Substitutions in an antibody Fv modeled against a Prevotella DUF3791 protein

The target is a DUF3791 domain-containing protein from an unclassified Prevotella.

Target sequence: MIVNKNQLGRTLLQRFVEDTKVDMQVAMRFFYNSDFYASLQEESVNEDLDMLYSQFLHEFECAIATS

Starting Fv, with VH and VL each numbered sequentially: VH: QVQLQQSGAELVKPGASVKLSCKASGYTFTNKEMQWVKQRPGQGLEWIGEIFPSEGVTNYNQKFKGKATLTVDTSSSTAYMQLSSLTSEDSAVYYCANMYDEHDYWGQGTTLTVSS VL: DVVMTQTPLSLPVSLGDQASISCRSSQSVQLAPNVHLLHWYLQKPGQSPKLLIYKASNRASGVPDRFSGSGSGTDFTLKISRVEAEDLGVYFCSQSYANPITFGGGTKLEIK

Folding the sequences together gives this model.
Amino acid sequence: MIVNKNQLGRTLLQRFVEDTKVDMQVAMRFFYNSDFYASLQEESVNEDLDMLYSQFLHEFECAIATS
Amino acid sequence: QVQLQQSGAELVKPGASVKLSCKASGYTFTNKEMQWVKQRPGQGLEWIGEIFPSEGVTNYNQKFKGKATLTVDTSSSTAYMQLSSLTSEDSAVYYCANMYDEHDYWGQGTTLTVSS
Amino acid sequence: DVVMTQTPLSLPVSLGDQASISCRSSQSVQLAPNVHLLHWYLQKPGQSPKLLIYKASNRASGVPDRFSGSGSGTDFTLKISRVEAEDLGVYFCSQSYANPITFGGGTKLEIK
């Protein structure tokens, strides 16, 4: 059964906002424009949620470490 | 090549509604948000809102809540903005755009004229 | 709303001059120590706006290195080291830190 990718994405986003306290609209723009989200849309999701979240959070941390 | 092709100029009467379109090509439509911007002569740029096409989730500038409604048709890679209860204040050029970091693509603009 | 105040409103120059445009935000637009969600656009006559600088100091693809952005917190500057005719138009700053996204009022760069 294919997991609902939009619901999975929303779950990851909600966790991200809870953990980082980034403003929701800023978080949404980062999430939906991310390479992580693009990959999530195009691939079969066979998922350890914690692993997916760690991948997304890593992309964010890399983005804010550069200028 | 990313291209945002907007619908043609509109001449409408006060009180009517209009639906403007923005057809995207050259990228995966559901991977980028679509934003809408208003520009009146001498008034600069006003952000109307954004829509995330994969889920249809929207964020609006409070000033445009009730005025603008953003939707998408993912099967045709087209974004829409409906403007309701038109007044002369709504006469402007309207842009659709992808505006995120270096991903910067704007439509050519649609001129809306509201005239009695 | 975050108010973006640009100065000057009009900047007459001769070709080859240096140009400097200021943008001040009514509150911080800083997401992280090295990340300011402050962007610069140029709108040439008859055209759509086009990104020049994103996150205060990063040039967009294809933007010549005579354009540079700097600043932090609430005070930001766009500089053009040698103005060329293709640089004429209206410059806008924008912030994407707070909802709604807001733009400065614009600075018209024009020939003396």

All structures and effects on binding are computed predictions, and none has been tested by experiment.

Round 1 introduces VL p.Leu31Phe, and the variant ranks better. In CDR-L1, the leucine rests against target Val26, whereas the phenylalanine reaches target Val22, Phe60 and Ile64. Its broad, nonpolar ring probably covers this hydrophobic patch more fully. VH Glu33 also gains a backbone hydrogen bond to target Asn33. The variant becomes the working design.

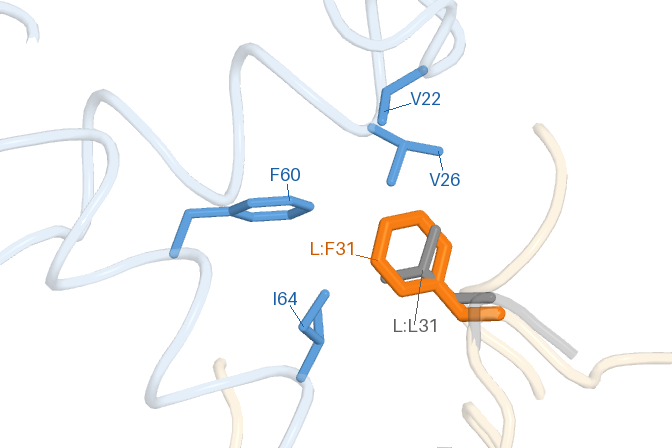
VL p.Leu31Phe beside target Val22, Val26, Phe60 and Ile64, with the old side chain gray, the new one orange and target residues blue. Each close-up shows one of several predicted models, with close polar atoms joined by dashes; the text counts only contacts that most of the models share.

Round 2 combines VH p.Glu55Asp with VH p.Tyr100Ile and ranks far worse. Before the change, VH Glu55 in CDR-H2 forms a salt bridge with target Arg10 and a hydrogen bond with Tyr32, while VH Tyr100 in CDR-H3 lies against target Arg29, Phe30 and Asn33. Aspartate shortens the acid's reach and isoleucine removes a ring, but the variant cannot be placed reliably, and either could be responsible. Neither is kept.

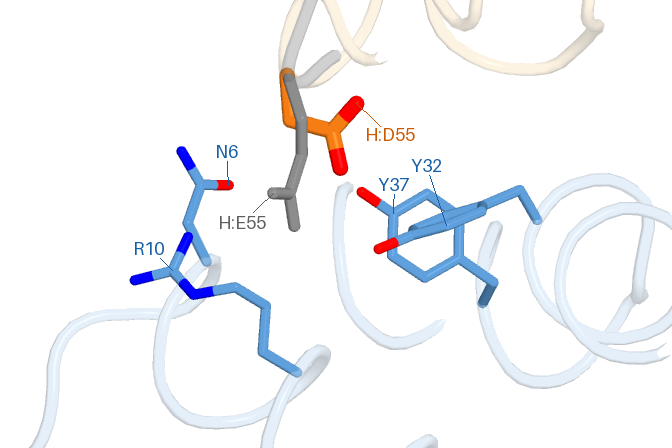
VH p.Glu55Asp, overlaid on the earlier design's pose, near target Asn6, Arg10, Tyr32 and Tyr37.

In round 3, VH p.Asn31Leu and VL p.Val35Tyr together have a strongly negative predicted effect. The original residues, in CDR-H1 and CDR-L1, touch target Ala38 and Ile64 respectively. One site loses a polar amide and the other gains considerable bulk. With no dependable model of the complex, their effects cannot be separated, and both are discarded.

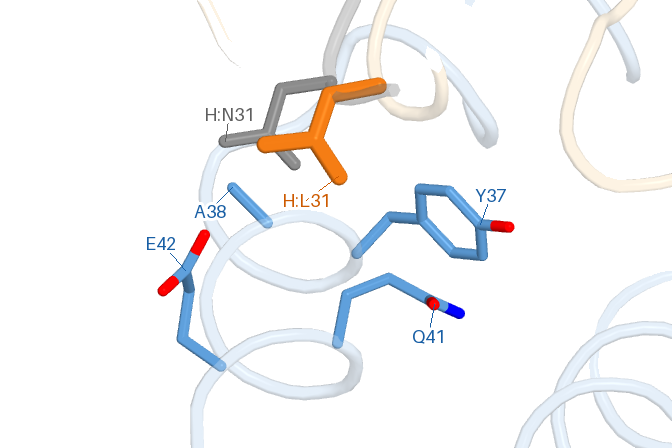
VH p.Asn31Leu near target Tyr37, Ala38, Gln41 and Glu42.

Round 4 tests VH p.Phe52Met alone, which ranks much lower. The CDR-H2 phenylalanine lies across Met28, Arg29 and Tyr32 on a target helix, and the methionine variant has no well-defined binding position. Methionine is also hydrophobic, so the result suggests that the flat, rigid shape of the phenyl ring matters. VH Phe52 stays.

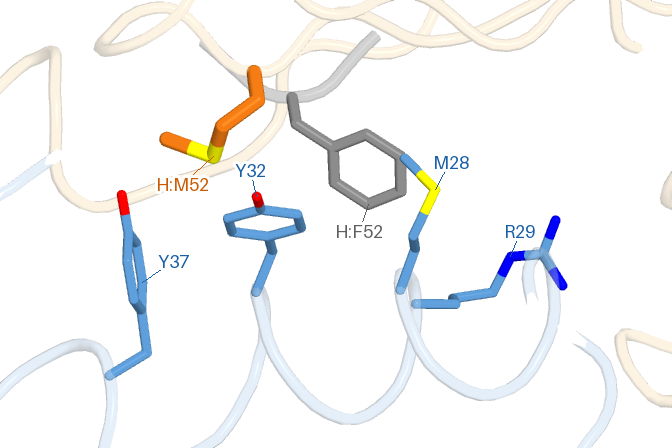
VH p.Phe52Met near target Met28, Arg29, Tyr32 and Tyr37.

Round 5 pairs VH p.Glu55Pro with VL p.Tyr97Gln, and the predicted effect is positive. Proline keeps contact with target Tyr32 but gives up the hydrogen bond to it, the Arg10 salt bridge and the contact with Asn6. VL residue 97, in CDR-L3, only grazes target Val26 in either form. Meanwhile, VH Ser54 gains a hydrogen bond to target Gln41, and VL Phe31 reaches target Phe30. The salt bridge is evidently dispensable here, although neither substitution can take sole credit. Both enter the working design.

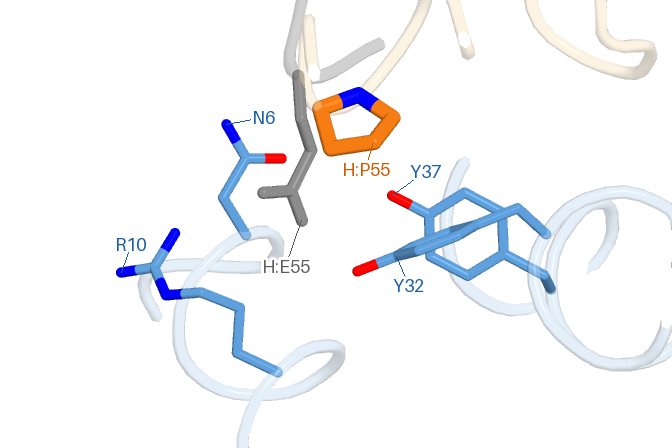
VH p.Glu55Pro near target Asn6, Arg10, Tyr32 and Tyr37.

Round 6 brings together VH p.Thr30Glu, VH p.Pro55Arg, VH p.Asn98Ile and VL p.Asn34Thr. The result ranks far lower. In the working design, VH Thr30 makes a backbone hydrogen bond to target Gln41, VH Pro55 meets Tyr32, VH Asn98 brushes Asn33 and VL Asn34 touches Thr66. Arginine near target Arg10 might be repelled, but the variant's placement is too uncertain to establish a cause. The set is dropped.

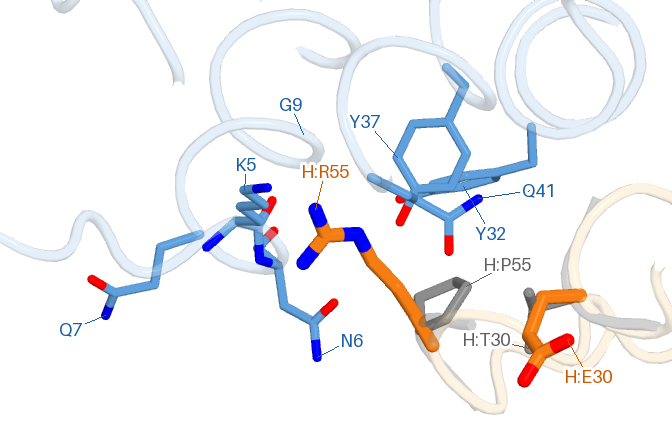
VH p.Pro55Arg and VH p.Thr30Glu, overlaid on the earlier design's pose, near target Lys5, Asn6, Gln7, Tyr32, Tyr37 and Gln41.

With VH p.Phe52Tyr and VH p.Pro55Gly, round 7 ranks far worse. Both original CDR-H2 residues lean on target Tyr32, and the variant yields no trustworthy complex. Tyrosine adds a hydroxyl that may be hard to accommodate, while glycine frees a backbone that proline restrains. Either could unsettle the loop, and the working design is unchanged.

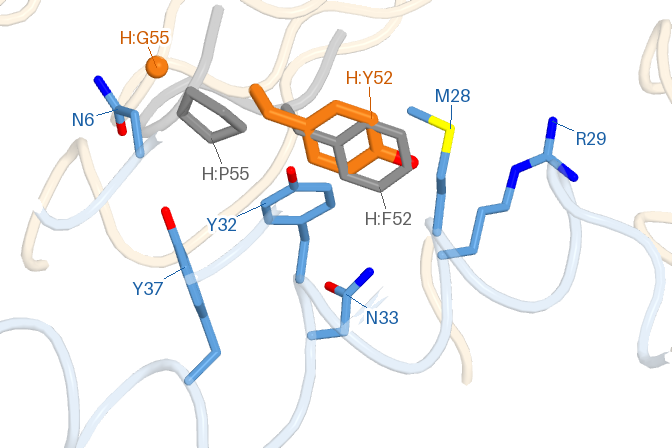
VH p.Phe52Tyr and VH p.Pro55Gly near target Asn6, Met28, Arg29, Tyr32, Asn33 and Tyr37.

Round 8 makes the single substitution VH p.Pro55Leu, with a strongly negative predicted effect. Leucine touches target Asn6 and Arg10 as well as Tyr32, and VL Asn34 gains a backbone hydrogen bond to target Ser67. However, VH Ser54 loses its bond to target Gln41, and VL Phe31 leaves target Phe30. Wider contact need not mean a better fit: leucine may be a poor neighbor for polar side chains, or the loop may benefit from proline's rigidity. Proline is retained.

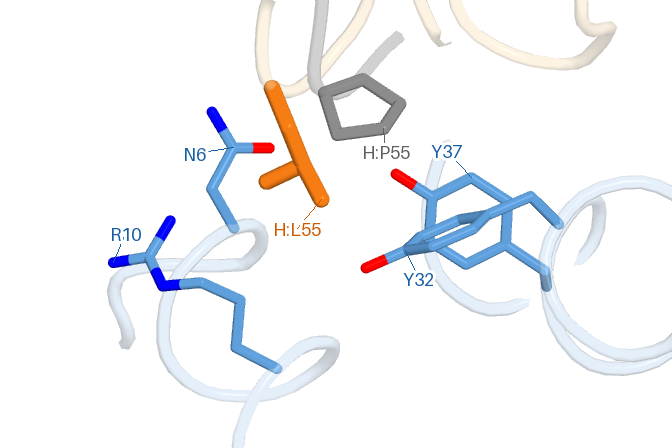
VH p.Pro55Leu near target Asn6, Arg10, Tyr32 and Tyr37.

In round 9, VH p.Asn31Tyr ranks higher. Asparagine touches only target Ala38, whereas tyrosine extends along the helix to Gln41 and Glu42 and forms a hydrogen bond with Glu42. A ring tipped with a hydroxyl seems well suited to this partly polar surface. VL Asn34 gains a backbone hydrogen bond to target Ser67, and VH Ser54 loses its bond to Gln41, so that loss alone is unlikely to explain round 8. The tyrosine is carried forward.

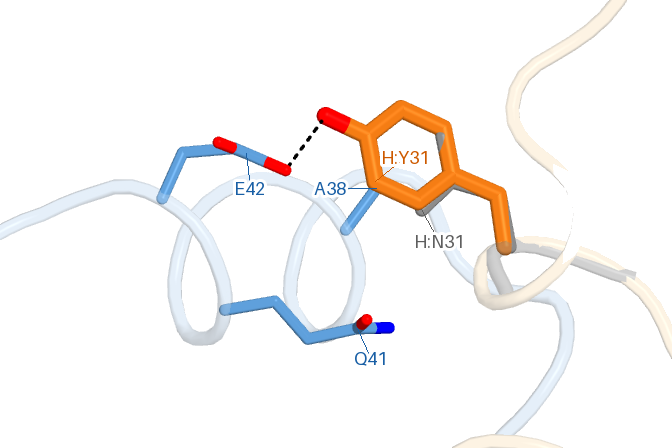
VH p.Asn31Tyr near target Ala38, Gln41 and Glu42.

Round 10 changes the neighboring residue with VH p.Thr30Leu and ranks worse. Threonine now bonds to target Gln41 through both backbone and side chain, while leucine makes no lasting target contact. VH Ser54 recovers its bond to Gln41, but VH Lys32 loses a hydrogen bond to the backbone of target Asn33. A small polar residue appears to suit this site, and threonine stays.

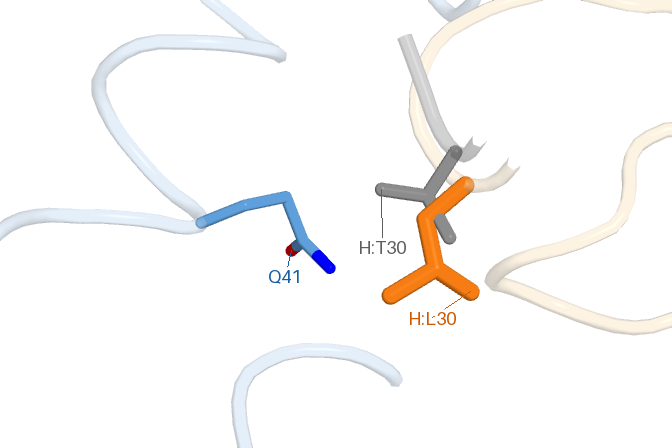
VH p.Thr30Leu near target Gln41.

Round 11 combines VH p.Phe52Ile, VH p.Ser54Asn, VH p.Tyr100Ile and VL p.Lys55Tyr, and it ranks much lower. The substitutions remove both rings that lie against target Arg29 and replace a serine hydrogen-bonded to target Tyr37. VL Lys55, in CDR-L2, merely skims target Ala63. No reliable complex emerges. Losing VH Phe52 could be enough, judging by round 4, but this is not isolated here. None is adopted.

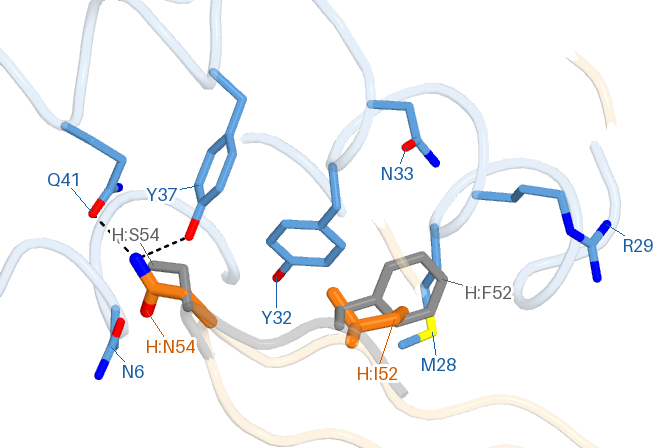
VH p.Phe52Ile and VH p.Ser54Asn near target Asn6, Met28, Arg29, Tyr32, Asn33, Tyr37 and Gln41.

For VH p.Tyr100Arg with VL p.Asn34Asp in round 12, the predicted effect is strongly negative. Arginine gives up tyrosine's contacts with target Arg29 and Phe30 and scarcely reaches Asn33, perhaps because it is repelled by Arg29. Aspartate loses the backbone hydrogen bond to target Ser67. The bonds from VH Lys32 to target Asn33 and from VH Ser54 to target Tyr37 also disappear. The responsibility cannot be divided, and the pair is set aside.

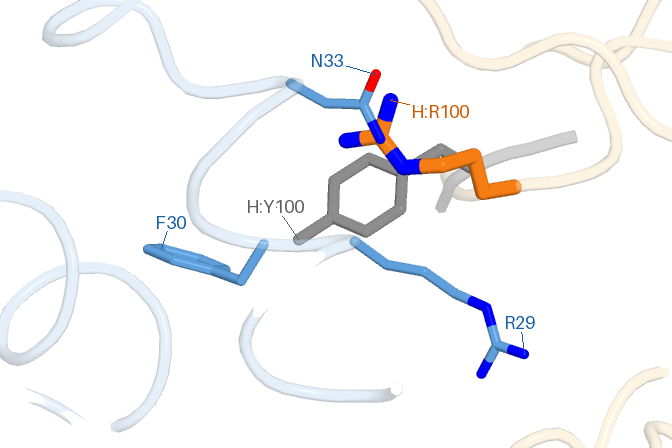
VH p.Tyr100Arg near target Arg29, Phe30 and Asn33.

Round 13 introduces VH p.Lys32Asn, VH p.Ser54Thr, VH p.Val57Leu and VL p.Asn99Thr, which together rank far worse. The lysine, serine and asparagine being replaced form hydrogen bonds with target Asn33, Tyr37 and Arg29 respectively, and the valine touches target Met28. Even modest changes in length or branching can misalign such contacts, but the modeled placement is too uncertain to show which matters. The working design stands.

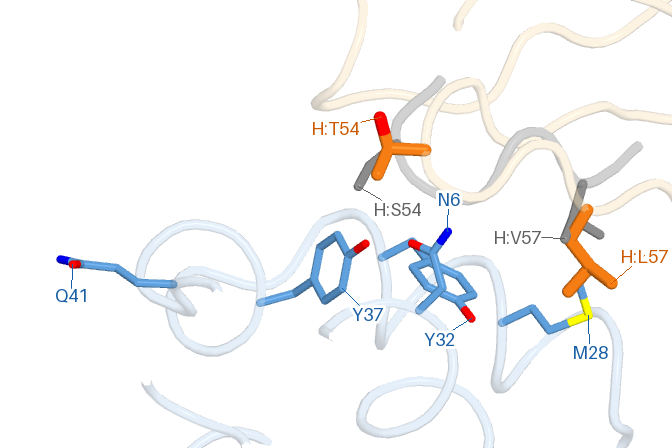
VH p.Ser54Thr and VH p.Val57Leu near target Asn6, Met28, Tyr32, Tyr37 and Gln41.

In round 14, VH p.Tyr100Leu and VH p.His103Phe rank far lower than the working design. Leucine keeps the contact with target Asn33 but not those with Arg29 and Phe30. VH residue 103, also in CDR-H3, has no persistent target contact in either form, and VL Asn34 loses its bond to target Ser67. Reduced packing may contribute in this setting, though an indirect effect of the phenylalanine is also possible. The pair is not kept.

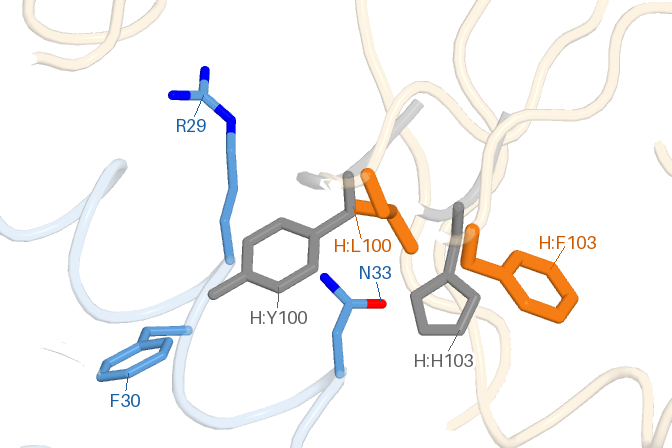
VH p.Tyr100Leu and VH p.His103Phe, with target Arg29, Phe30 and Asn33.

Round 15 tests VL p.Phe31Tyr, and the variant ranks much worse. In the working design, phenylalanine sits among target Val22, Val26, Phe60 and Ile64, while the tyrosine variant finds no convincing position on the target. The only chemical difference is a hydroxyl, which would plausibly be buried in this nonpolar patch without a hydrogen-bond partner. Phenylalanine remains.

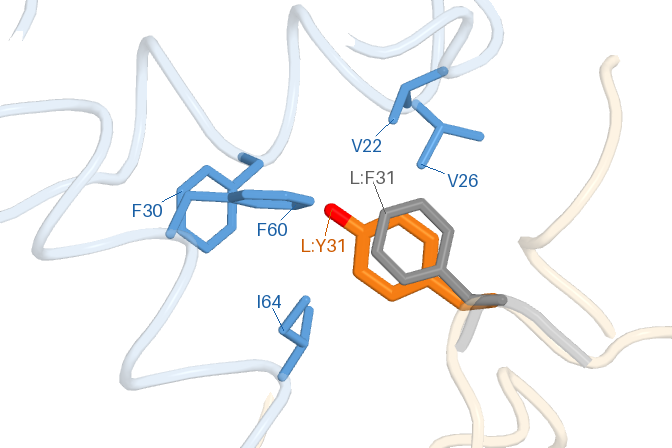
VL p.Phe31Tyr near target Val22, Val26, Phe30, Phe60 and Ile64.

Round 16 combines VH p.Glu33Ser, VH p.Val57Pro, VH p.Tyr100Leu and VH p.His103Phe, and it ranks better. Serine preserves glutamate's hydrogen bonds to target Asn33 with less packing, and proline maintains the contact with target Met28. Leucine now touches both target Arg29 and Asn33, while VH Phe103 still has no steady target contact. VH Pro55 reaches target Asn6, but VH Ser54 leaves Tyr37 and VH Glu50 packs less against Arg29.

The comparison with round 14 shows that the serine, the new proline or both turn an unfavorable pair into a favorable combination. A smaller VH residue 33 may let leucine settle closer, although the contacts do not establish this. All four substitutions join the working design.

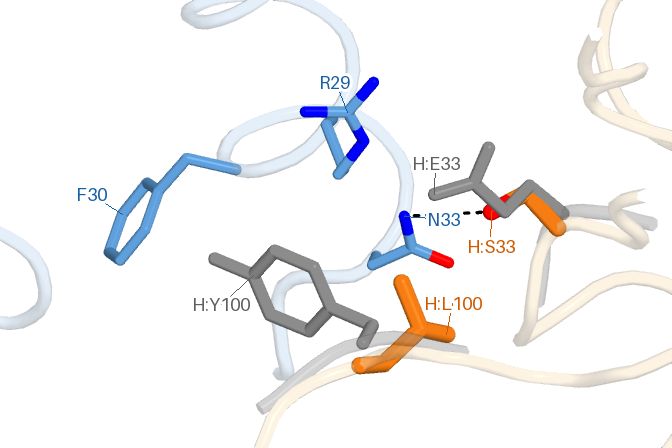
VH p.Tyr100Leu and VH p.Glu33Ser near target Arg29, Phe30 and Asn33.

Round 17 makes VL p.Phe31Trp, and the ranking is essentially unchanged. Tryptophan keeps the contacts with target Phe60 and Ile64 and exchanges Val22 for Phe30. The patch apparently accepts a larger ring, which points to the hydroxyl rather than size alone as tyrosine's difficulty. The working design keeps phenylalanine.

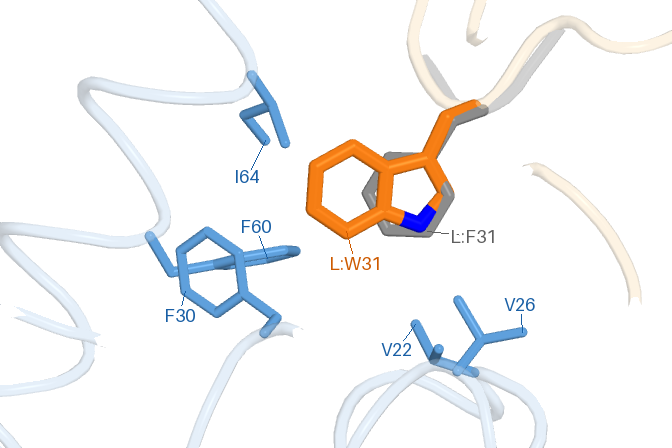
VL p.Phe31Trp near target Val22, Val26, Phe30, Phe60 and Ile64.

The best design overall is that of round 16, which ranks far better than the starting Fv and has a confidently predicted interface. It carries VH p.Asn31Tyr, p.Glu33Ser, p.Glu55Pro, p.Val57Pro, p.Tyr100Leu and p.His103Phe, with VL p.Leu31Phe and p.Tyr97Gln.

Final sequence: VH: QVQLQQSGAELVKPGASVKLSCKASGYTFTYKSMQWVKQRPGQGLEWIGEIFPSPGPTNYNQKFKGKATLTVDTSSSTAYMQLSSLTSEDSAVYYCANMLDEFDYWGQGTTLTVSS VL: DVVMTQTPLSLPVSLGDQASISCRSSQSVQFAPNVHLLHWYLQKPGQSPKLLIYKASNRASGVPDRFSGSGSGTDFTLKISRVEAEDLGVYFCSQSQANPITFGGGTKLEIK

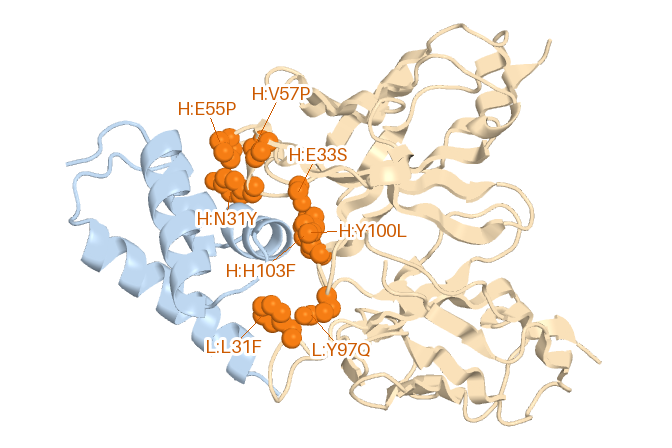
The final complex, with the target pale blue, the binder pale orange and side chains that differ from the start shown as orange spheres.

Against this target, the predictions favor two aromatic anchors: phenylalanine at VH 52, across target Met28, Arg29 and Tyr32, and phenylalanine or tryptophan at VL 31, against target Phe60 and Ile64. They also favor hydrogen-bonding side chains in CDR-H1, with VH Thr30 facing target Gln41, VH Tyr31 reaching Glu42, and VH Lys32 and Ser33 engaging Asn33. Target Arg29 is held by a salt bridge from VH Glu50, a hydrogen bond from VL Asn99, and packing from VH Leu100 and VL Ile101. Compact prolines fit at VH 55 and 57, beside target Tyr32 and Met28.

The predictions disfavor methionine at VH 52, tyrosine at VL 31, and leucine at VH 30 or 55. Leucine at VH 100 is favored only in company with VH Ser33, Pro57 and Phe103, so these residues are best carried as a group.